# Side-chain replacements in a minibinder against CcmA

An arginine supplies the only positively charged side chain at this site on the cell shape determination protein CcmA, where it lies near a run of strands rich in phenylalanine and leucine. The binder was a 67-residue miniprotein. All structures and binding effects were predicted computationally, and none was measured.

Target sequence: MFSKRVKPPQNFGDIRAFLGEGTSFSGTLQFEGTVRLDGRFEGDISGGDLLIIGETATVRADIKVGSLVVGGRLEGNIVARKRVEILSTAQVSGSIKTSSLIVCDGAALNGSCEMRREEAKVVHLNQKRGDEAQGIGLR

Starting binder: GREIYEKNGVRLEIEIEKLENGKYYAYFKQERYGEVLEKIWAYLDNEEQARQMVEDEIKSWEELAKQ

Predicted starting complex, target first:
């Protein structure tokens, strides 16, 4: 028996913050799994399945992750392979490259957004599939 | 040095090392019942940041481990 299922959080505030409110760090952060930041960070962030920037967070960083959820202030160049979700409380500036972008009502977004082409993912009703892997512009 | 905190199936492993250029390396690994939940590698500008990060992570682990 393998009982280790971690359900996706319905409220990202239920995820424990790695960097707490009122803290300030600069440097390089790499991770595996899910990380939530509630403090101030400047530098580079990479890796992982999910990065959550909480409502109290201020982040100035180049970010390369699987998915990103932003509720706070974020400035930088963002690459998220799967998805970026910008919550109502968020203020985001800079560039975003991702396959899926969700911007909630009330969010502030200033800068550019480039949707990565899902060139190999074709879904046809009642017929064949001919998918091909897309080019990867990130590491 | 290396430190390990474990209670109620929640295990936190921390490693901190001063680098030759005056910067600091901090590593965090969190597990629950033997399953690795996250690994974090942090390269920080100074000792104060590294110490604060470690203190914050221990506090967070302590809250999780009480549940």
């Amino acid at each position: 028996m393998f009982s280790k299922r971690v359900k996706p959080p319905q409220n990202f505030g239920d995820i424990r913050a790695f960097l707490g409110e009122g803290t300030s760090f600069s440097g390089t952060l790499q991770f595996e799994g899910t990380v939530r930041l509630d403090g101030r960070f400047e530098g580079d962030i990479s890796g992982g399945d999910l990065l959550i920037i909480g409502e109290t967070a201020t982040v100035r960083a180049d970010i390369k992750v699987g998915s990103l959820v932003v509720g706070g202030r974020l400035e930088g160049n963002i690459v998220a392979r799967k998805r970026v979700e910008i919550l109502s409380t968020a203020q985001v500036s800079g560039s975003i490259k991702t396959s899926s972008l969700i911007v909630c009502d009330g969010a502030a977004l200033n800068g550019s957004c480039e949707m990565r082409r899902e060139e190999a993912k074709v879904v046809h009703l009642n017929q064949k599939r001919g998918d091909e892997a897309q080019g990867i512009g990130l590491r | 040095g290396r430190e390990i905190y474990e209670k109620n199936g929640v295990r936190l492993e921390i490693e901190i090392e001063k680098l030759e250029n005056g910067k600091y390396y901090a590593y965090f690994k969190q597990e629950r019942y033997g399953e690795v939940l996250e690994k974090i590698w942090a390269y920080l500008d100074n000792e104060e940041q590294a110490r604060q990060m470690v203190e914050d992570e221990i506090k967070s682990w302590e809250e999780l481990a009480k549940q």

The binder's fourth strand initially paired with the target backbone at Thr28, Gln30 and Glu32, while its helix lay against target Arg16, Phe18, Leu19 and Phe25. Each mutant was made from and compared with the reference, the best design up to that point. All replacements were in the binder.

## Glu35Gln/Asp45His

Glu35Gln/Asp45His ranked far lower than the starting design, and no reliable binding pose was found. Binder Glu35, on the fourth strand, had made no lasting target contact, whereas Asp45, in the following loop, had hydrogen-bonded to target Ser26. A bulkier histidine may have disturbed that bond, although the replacements were not separated.

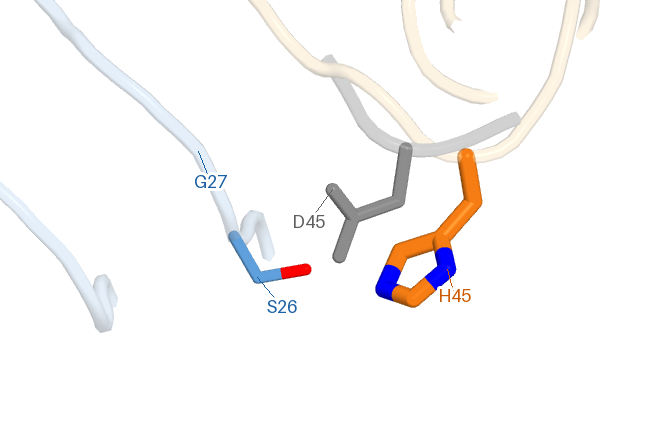
Asp45His near target Ser26 and Gly27, overlaid on the reference pose, with the old side chain gray, the new one orange and target residues blue. Throughout, dashed lines are the polar contacts of just the one model drawn; some don't hold up in repeat predictions, and the text doesn't count them.

## Trp41Pro/Tyr43Thr

With Trp41Pro/Tyr43Thr, predicted binding was far weaker and the pose became uncertain. Binder Trp41 and Tyr43 had paired with the backbone of target Gln30 and Thr28, respectively, and the tryptophan had covered target Gln30, Phe31 and Glu32. Proline lacks an amide hydrogen and fits strands poorly, so it plausibly broke the pairing.

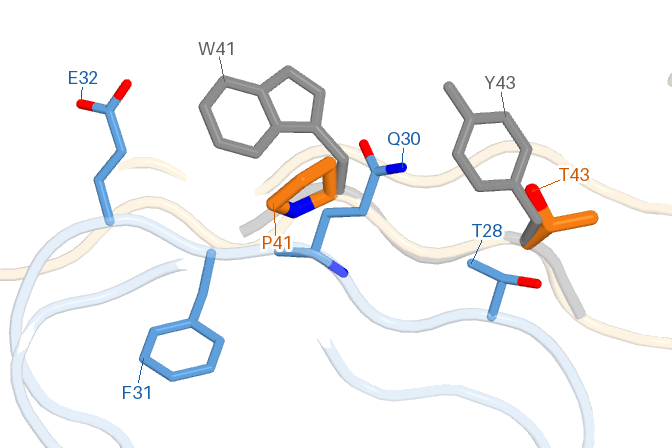
Trp41Pro/Tyr43Thr overlaid on the reference pose beside target Thr28, Gln30, Phe31 and Glu32.

## Lys39Arg

Lys39Arg left predicted affinity essentially unchanged and was not retained. This strand position kept its backbone bond to target Glu32, while side-chain packing against that glutamate became a salt bridge. Exposed ion pairs compete with water, which may explain the lack of benefit.

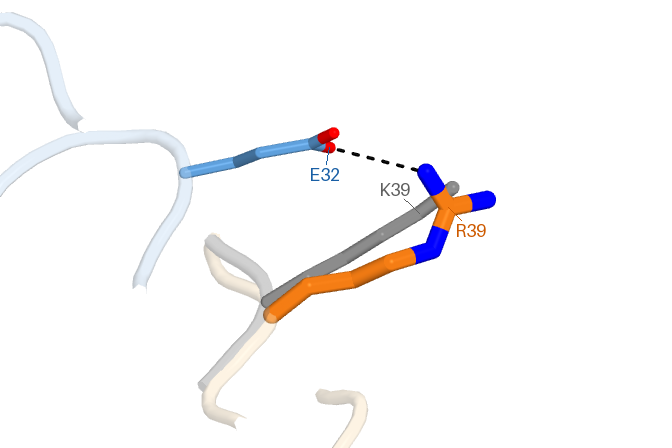
Lys39Arg beside target Glu32.

## Phe28Trp

Predicted affinity fell sharply with Phe28Trp. Either ring, projecting from the binder's third strand, rested on target Phe18, and binder Lys39 even gained a salt bridge to target Glu32. These contacts did not explain the decline, though the larger indole may have crowded its surroundings.

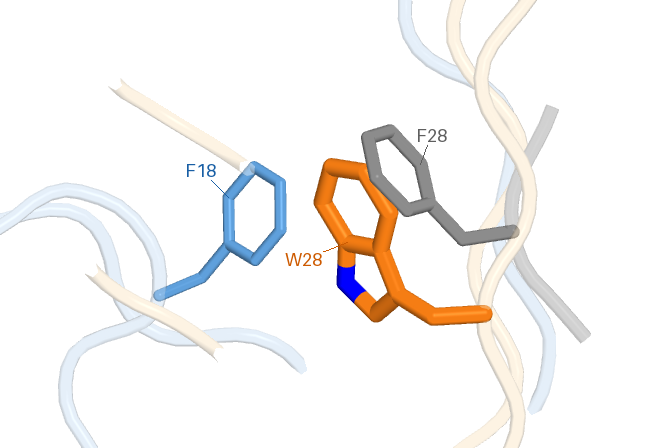
Phe28Trp beside target Phe18.

## Asp45Thr/Glu57Tyr

Asp45Thr/Glu57Tyr ranked much lower. Binder Thr45 preserved the loop's hydrogen bond to target Ser26. On the helix, Tyr57 still touched target Phe18 but could not reproduce the glutamate's salt bridge to target Arg16, which also lost its polar links to binder Glu38 and Ser60. The rigid ring may have displaced the arginine, but a cost from the threonine could not be excluded.

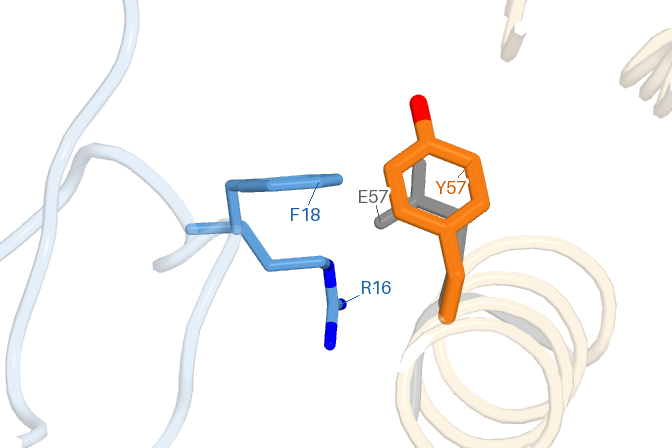
Glu57Tyr beside target Arg16 and Phe18.

## Glu57Met

Glu57Met raised predicted affinity and became the reference. Methionine also gave up the salt bridge to target Arg16 and stayed against Phe18, while binder Gln52 and Asp56 gained contacts with target Thr23. That salt bridge was therefore dispensable, and a flexible, nonpolar chain probably suited the neighboring aromatic ring better than a carboxylate did.

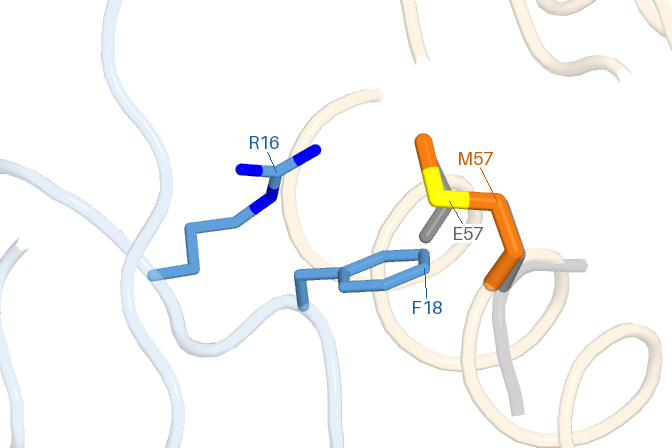
Glu57Met beside target Arg16 and Phe18.

## Ala42Glu/Asp56Pro

Ala42Glu/Asp56Pro ranked far below the reference and yielded no trustworthy pose. Binder Ala42, on the pairing strand, had only grazed target Thr28 and Leu29, while helical Asp56 had hydrogen-bonded to target Thr23 and the Gly20 backbone. Proline would remove those bonds and could kink the helix, and glutamate might place a charge near the leucine.

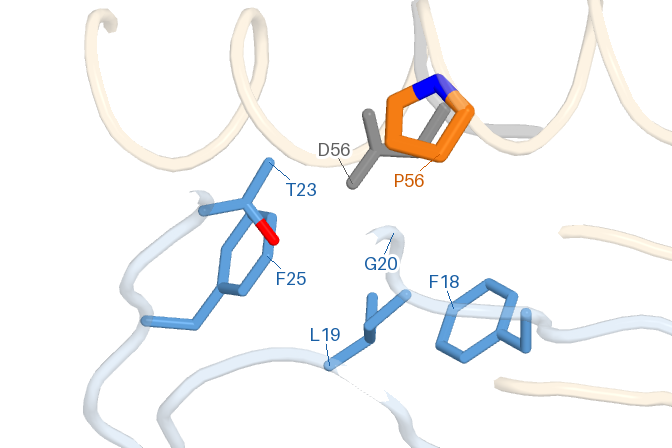
Asp56Pro overlaid on the reference pose near target Phe18, Leu19, Gly20, Thr23 and Phe25.

## Tyr43Glu/Leu44Arg

For Tyr43Glu/Leu44Arg, predicted binding was much weaker, with no dependable pose. On the pairing strand, binder Tyr43 had lain against target Thr28 and Leu44 against target Phe25. Charging this stretch, particularly the leucine's nonpolar contact, was a plausible cause.

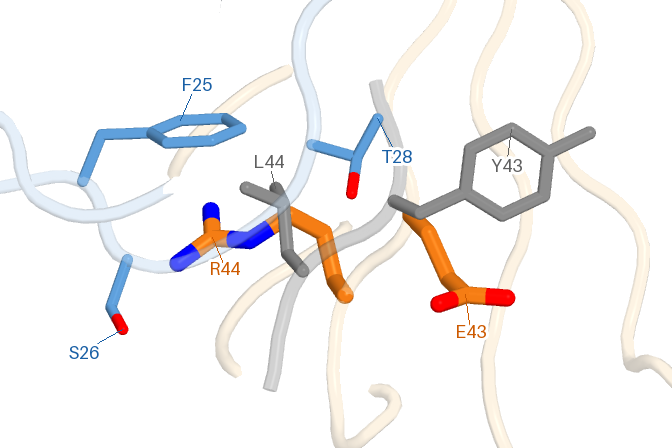
Tyr43Glu/Leu44Arg near target Phe25, Ser26 and Thr28.

## Phe28Ile/Ile40Gln

Predicted affinity fell with Phe28Ile/Ile40Gln. Both strand positions still touched target Phe18, but Gln40 exchanged the isoleucine's contacts with target Leu29 and Val35 for Phe31. Binder Trp41 and Ala42 gained contacts, yet the helix lost others at target Leu19, Gly20 and Thr23. A polar amide in this hydrophobic patch, or the smaller residue at 28, may have shifted the binder.

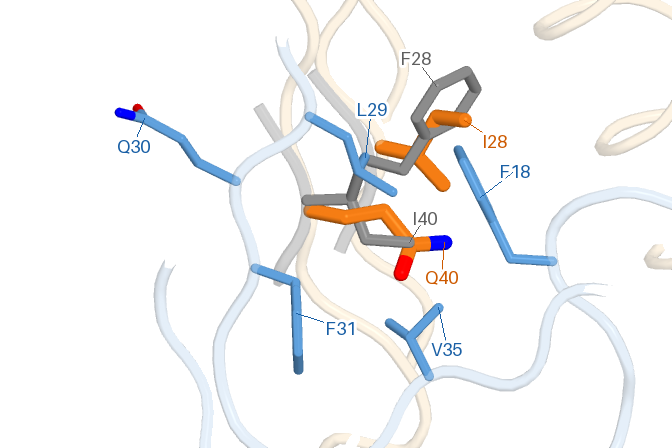
Phe28Ile/Ile40Gln among target Phe18, Leu29, Gln30, Phe31 and Val35.

## Asp56Ala

Asp56Ala ranked lower. The helix lost its hydrogen bonds to target Gly20 and Thr23, and the alanine merely brushed Phe18. Binder Gln52 also left target Thr23, and Asp45 lost a backbone bond to target Ser26. This single replacement suggested that a hydrogen-bond acceptor at 56 helped seat the helix.

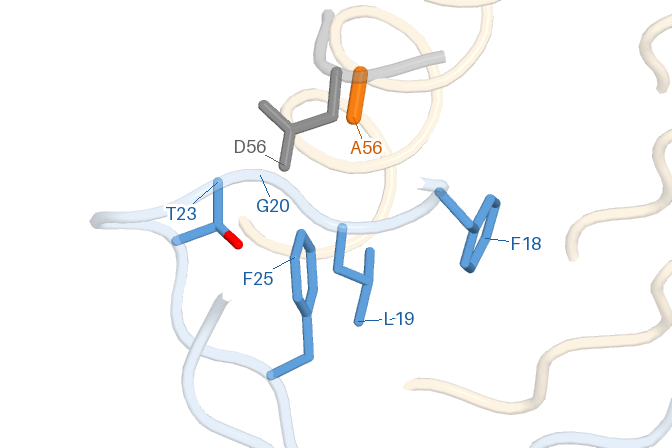
Asp56Ala near target Phe18, Leu19, Gly20, Thr23 and Phe25.

## Leu44Tyr/Gln49Thr

Leu44Tyr/Gln49Thr weakened predicted binding greatly. Both new side chains touched target Phe25, as binder Ala42 now did, but Thr49 on the helix lacked the glutamine's hydrogen bonds to target Ser26. Binder Asp45 also lost its bonds to that serine, and Ile40 left target Leu29. Threonine was probably too short, and tyrosine may have crowded the area.

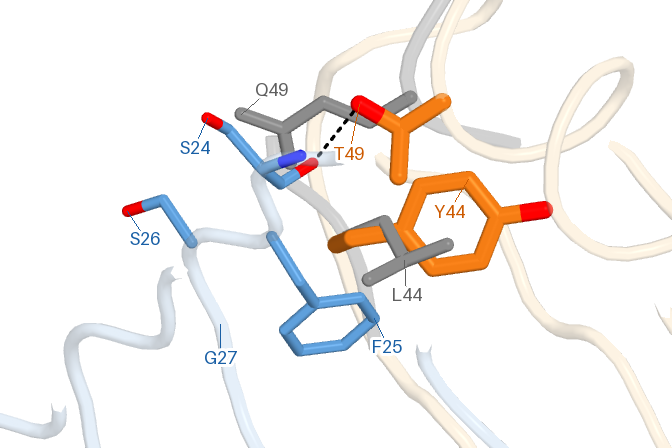
Leu44Tyr/Gln49Thr beside target Ser24, Phe25, Ser26 and Gly27.

## Gln49Met/Ser60Glu

Predicted affinity dropped steeply with Gln49Met/Ser60Glu. Binder Met49 lay against target Phe25 and Ser26 without the former hydrogen bonds. Farther along the helix, Glu60 only touched target Arg16, to which serine had hydrogen-bonded, and binder Asp56 lost its bond to target Thr23. Packing apparently did not compensate for these polar losses.

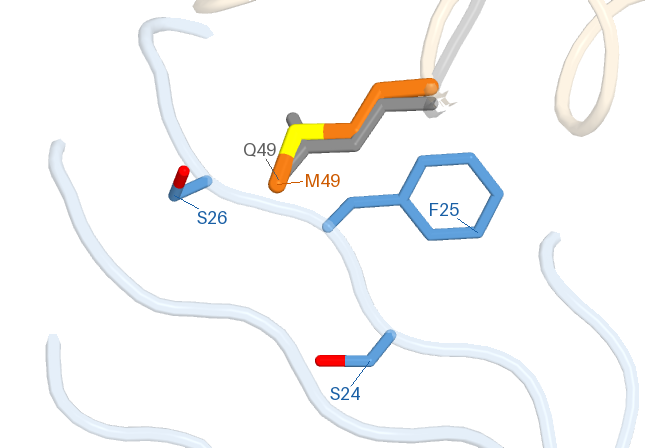
Gln49Met beside target Ser24, Phe25 and Ser26.

## Glu38Asp/Tyr43Ile

Glu38Asp/Tyr43Ile ranked higher and was carried forward. On the pairing strand, binder Glu38 had hardly engaged the target, whereas the shorter aspartate met target Arg16 and Ala17 and hydrogen-bonded to the Thr34 backbone. Strand-favoring Ile43 kept the backbone bond to target Thr28 without the ring's packing. Binder Asp56 gained target Leu19, while Leu64 left target Arg16. Either replacement could have contributed.

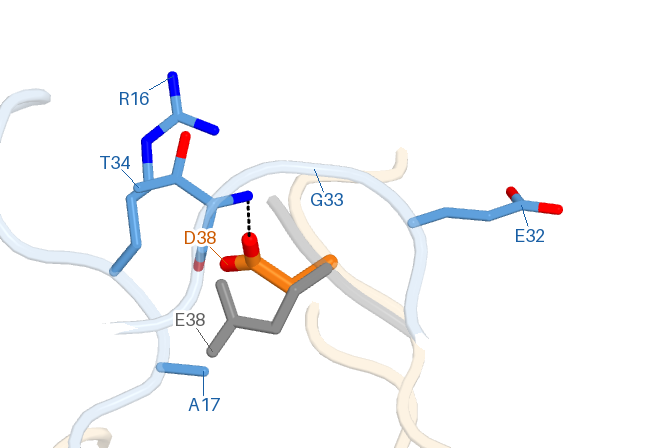
Glu38Asp among target Arg16, Ala17, Glu32, Gly33 and Thr34.

## Gln30Phe/Asp56Glu

Predicted binding was stronger with Gln30Phe/Asp56Glu, which became the reference. On the binder's third strand, Phe30 settled against target Ala17, which glutamine had scarcely reached. Glu56 kept its contact with target Leu19 and its bond to the Gly20 backbone, but leaned on Thr23 instead of hydrogen-bonding to it. Binder Asp38 left target Ala17, while Gln52, Lys59 and Ser60 gained contacts with target Ser24, Phe18 and Ala17, respectively. Added nonpolar contact and glutamate's greater helix propensity may both have helped.

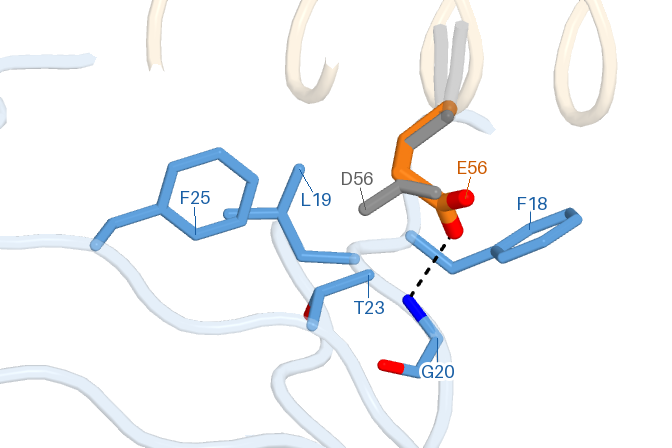
Asp56Glu near target Phe18, Leu19, Gly20, Thr23 and Phe25.

## Ile43Asn

Ile43Asn ranked about level with the reference and was not kept. Asparagine preserved the backbone pairing with target Thr28 and added a side-chain hydrogen bond to it. The backbone interaction seemed to matter more here than side-chain polarity.

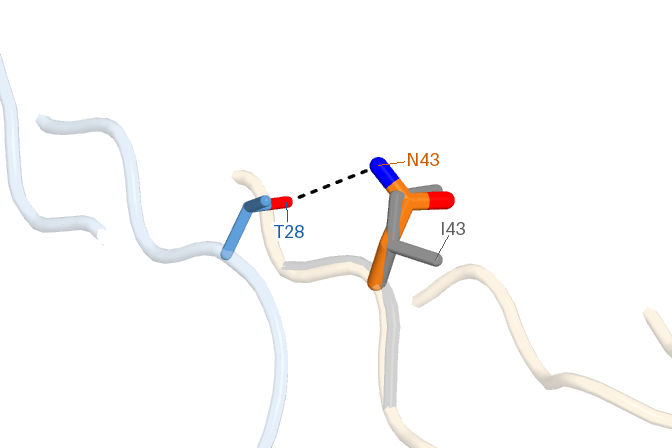
Ile43Asn beside target Thr28.

## Gln49Tyr/Lys59Trp

Gln49Tyr/Lys59Trp lowered predicted affinity. On the helix, Tyr49 spread over target Ser24, Phe25 and Ser26 but lost the hydrogen bonds to Ser26. Trp59 kept the lysine's contact with target Phe18 and reached Arg5. Binder Ile40 gained target Ala17 and Leu29, but Ser60 left Ala17, and both Ser60 and Glu63 left Phe18. The large rings apparently did not repay these losses.

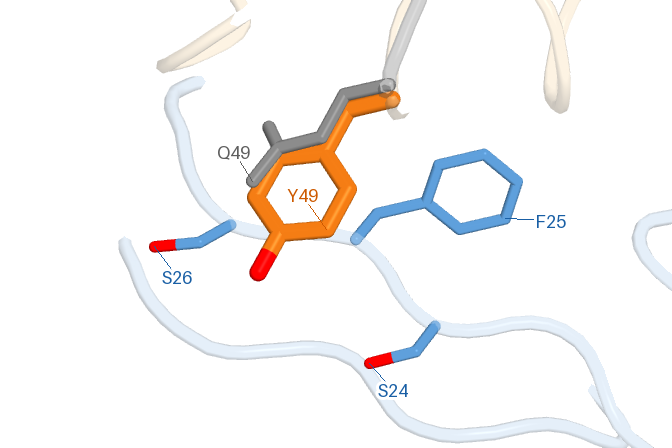
Gln49Tyr beside target Ser24, Phe25 and Ser26.

## Gln30Phe/Glu38Asp/Tyr43Ile/Asp56Glu/Glu57Met

The best design combined these replacements, ranked far higher than the start and had a confidently predicted interface.

Final binder: GREIYEKNGVRLEIEIEKLENGKYYAYFKFERYGEVLDKIWAILDNEEQARQMVEEMIKSWEELAKQ

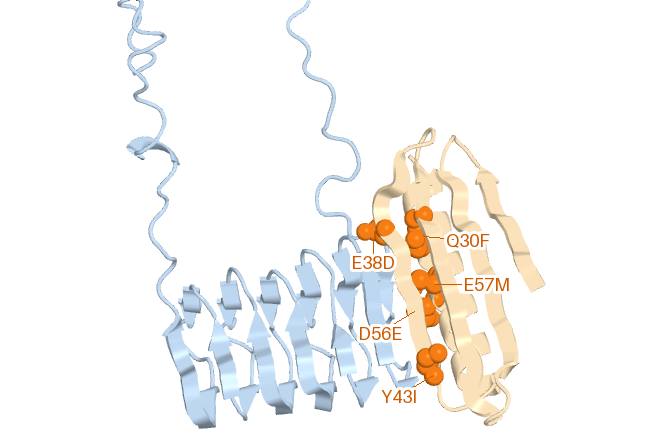
The final complex, with the target pale blue, the binder pale orange and side chains differing from the start as orange spheres.

The predictions favored an unbroken binder strand at positions 39, 41 and 43, paired with target Glu32, Gln30 and Thr28. Position 39 accepted lysine or arginine, and 43 isoleucine or asparagine. Nonpolar side chains suited the adjoining surface: binder Ile40 on target Val35, Leu44 and Met53 on Phe25, and Phe30 and Met57 on Ala17, with the methionines also meeting Leu19. Binder Trp41 covered target Phe31 and its neighbors.

The favored polar contacts were binder Asp38 with target Arg16 and Thr34, an acidic residue at 56 with the target Gly20 backbone, and binder Asp45 and Gln49 with target Ser26. Every mutant lacking Gln49 ranked lower, although each carried a second replacement. The clearest choices to avoid were tryptophan at 28 and alanine at 56. Paired replacements also argued against proline in the strand or helix, and against polar or charged residues at 40, 42 and 44.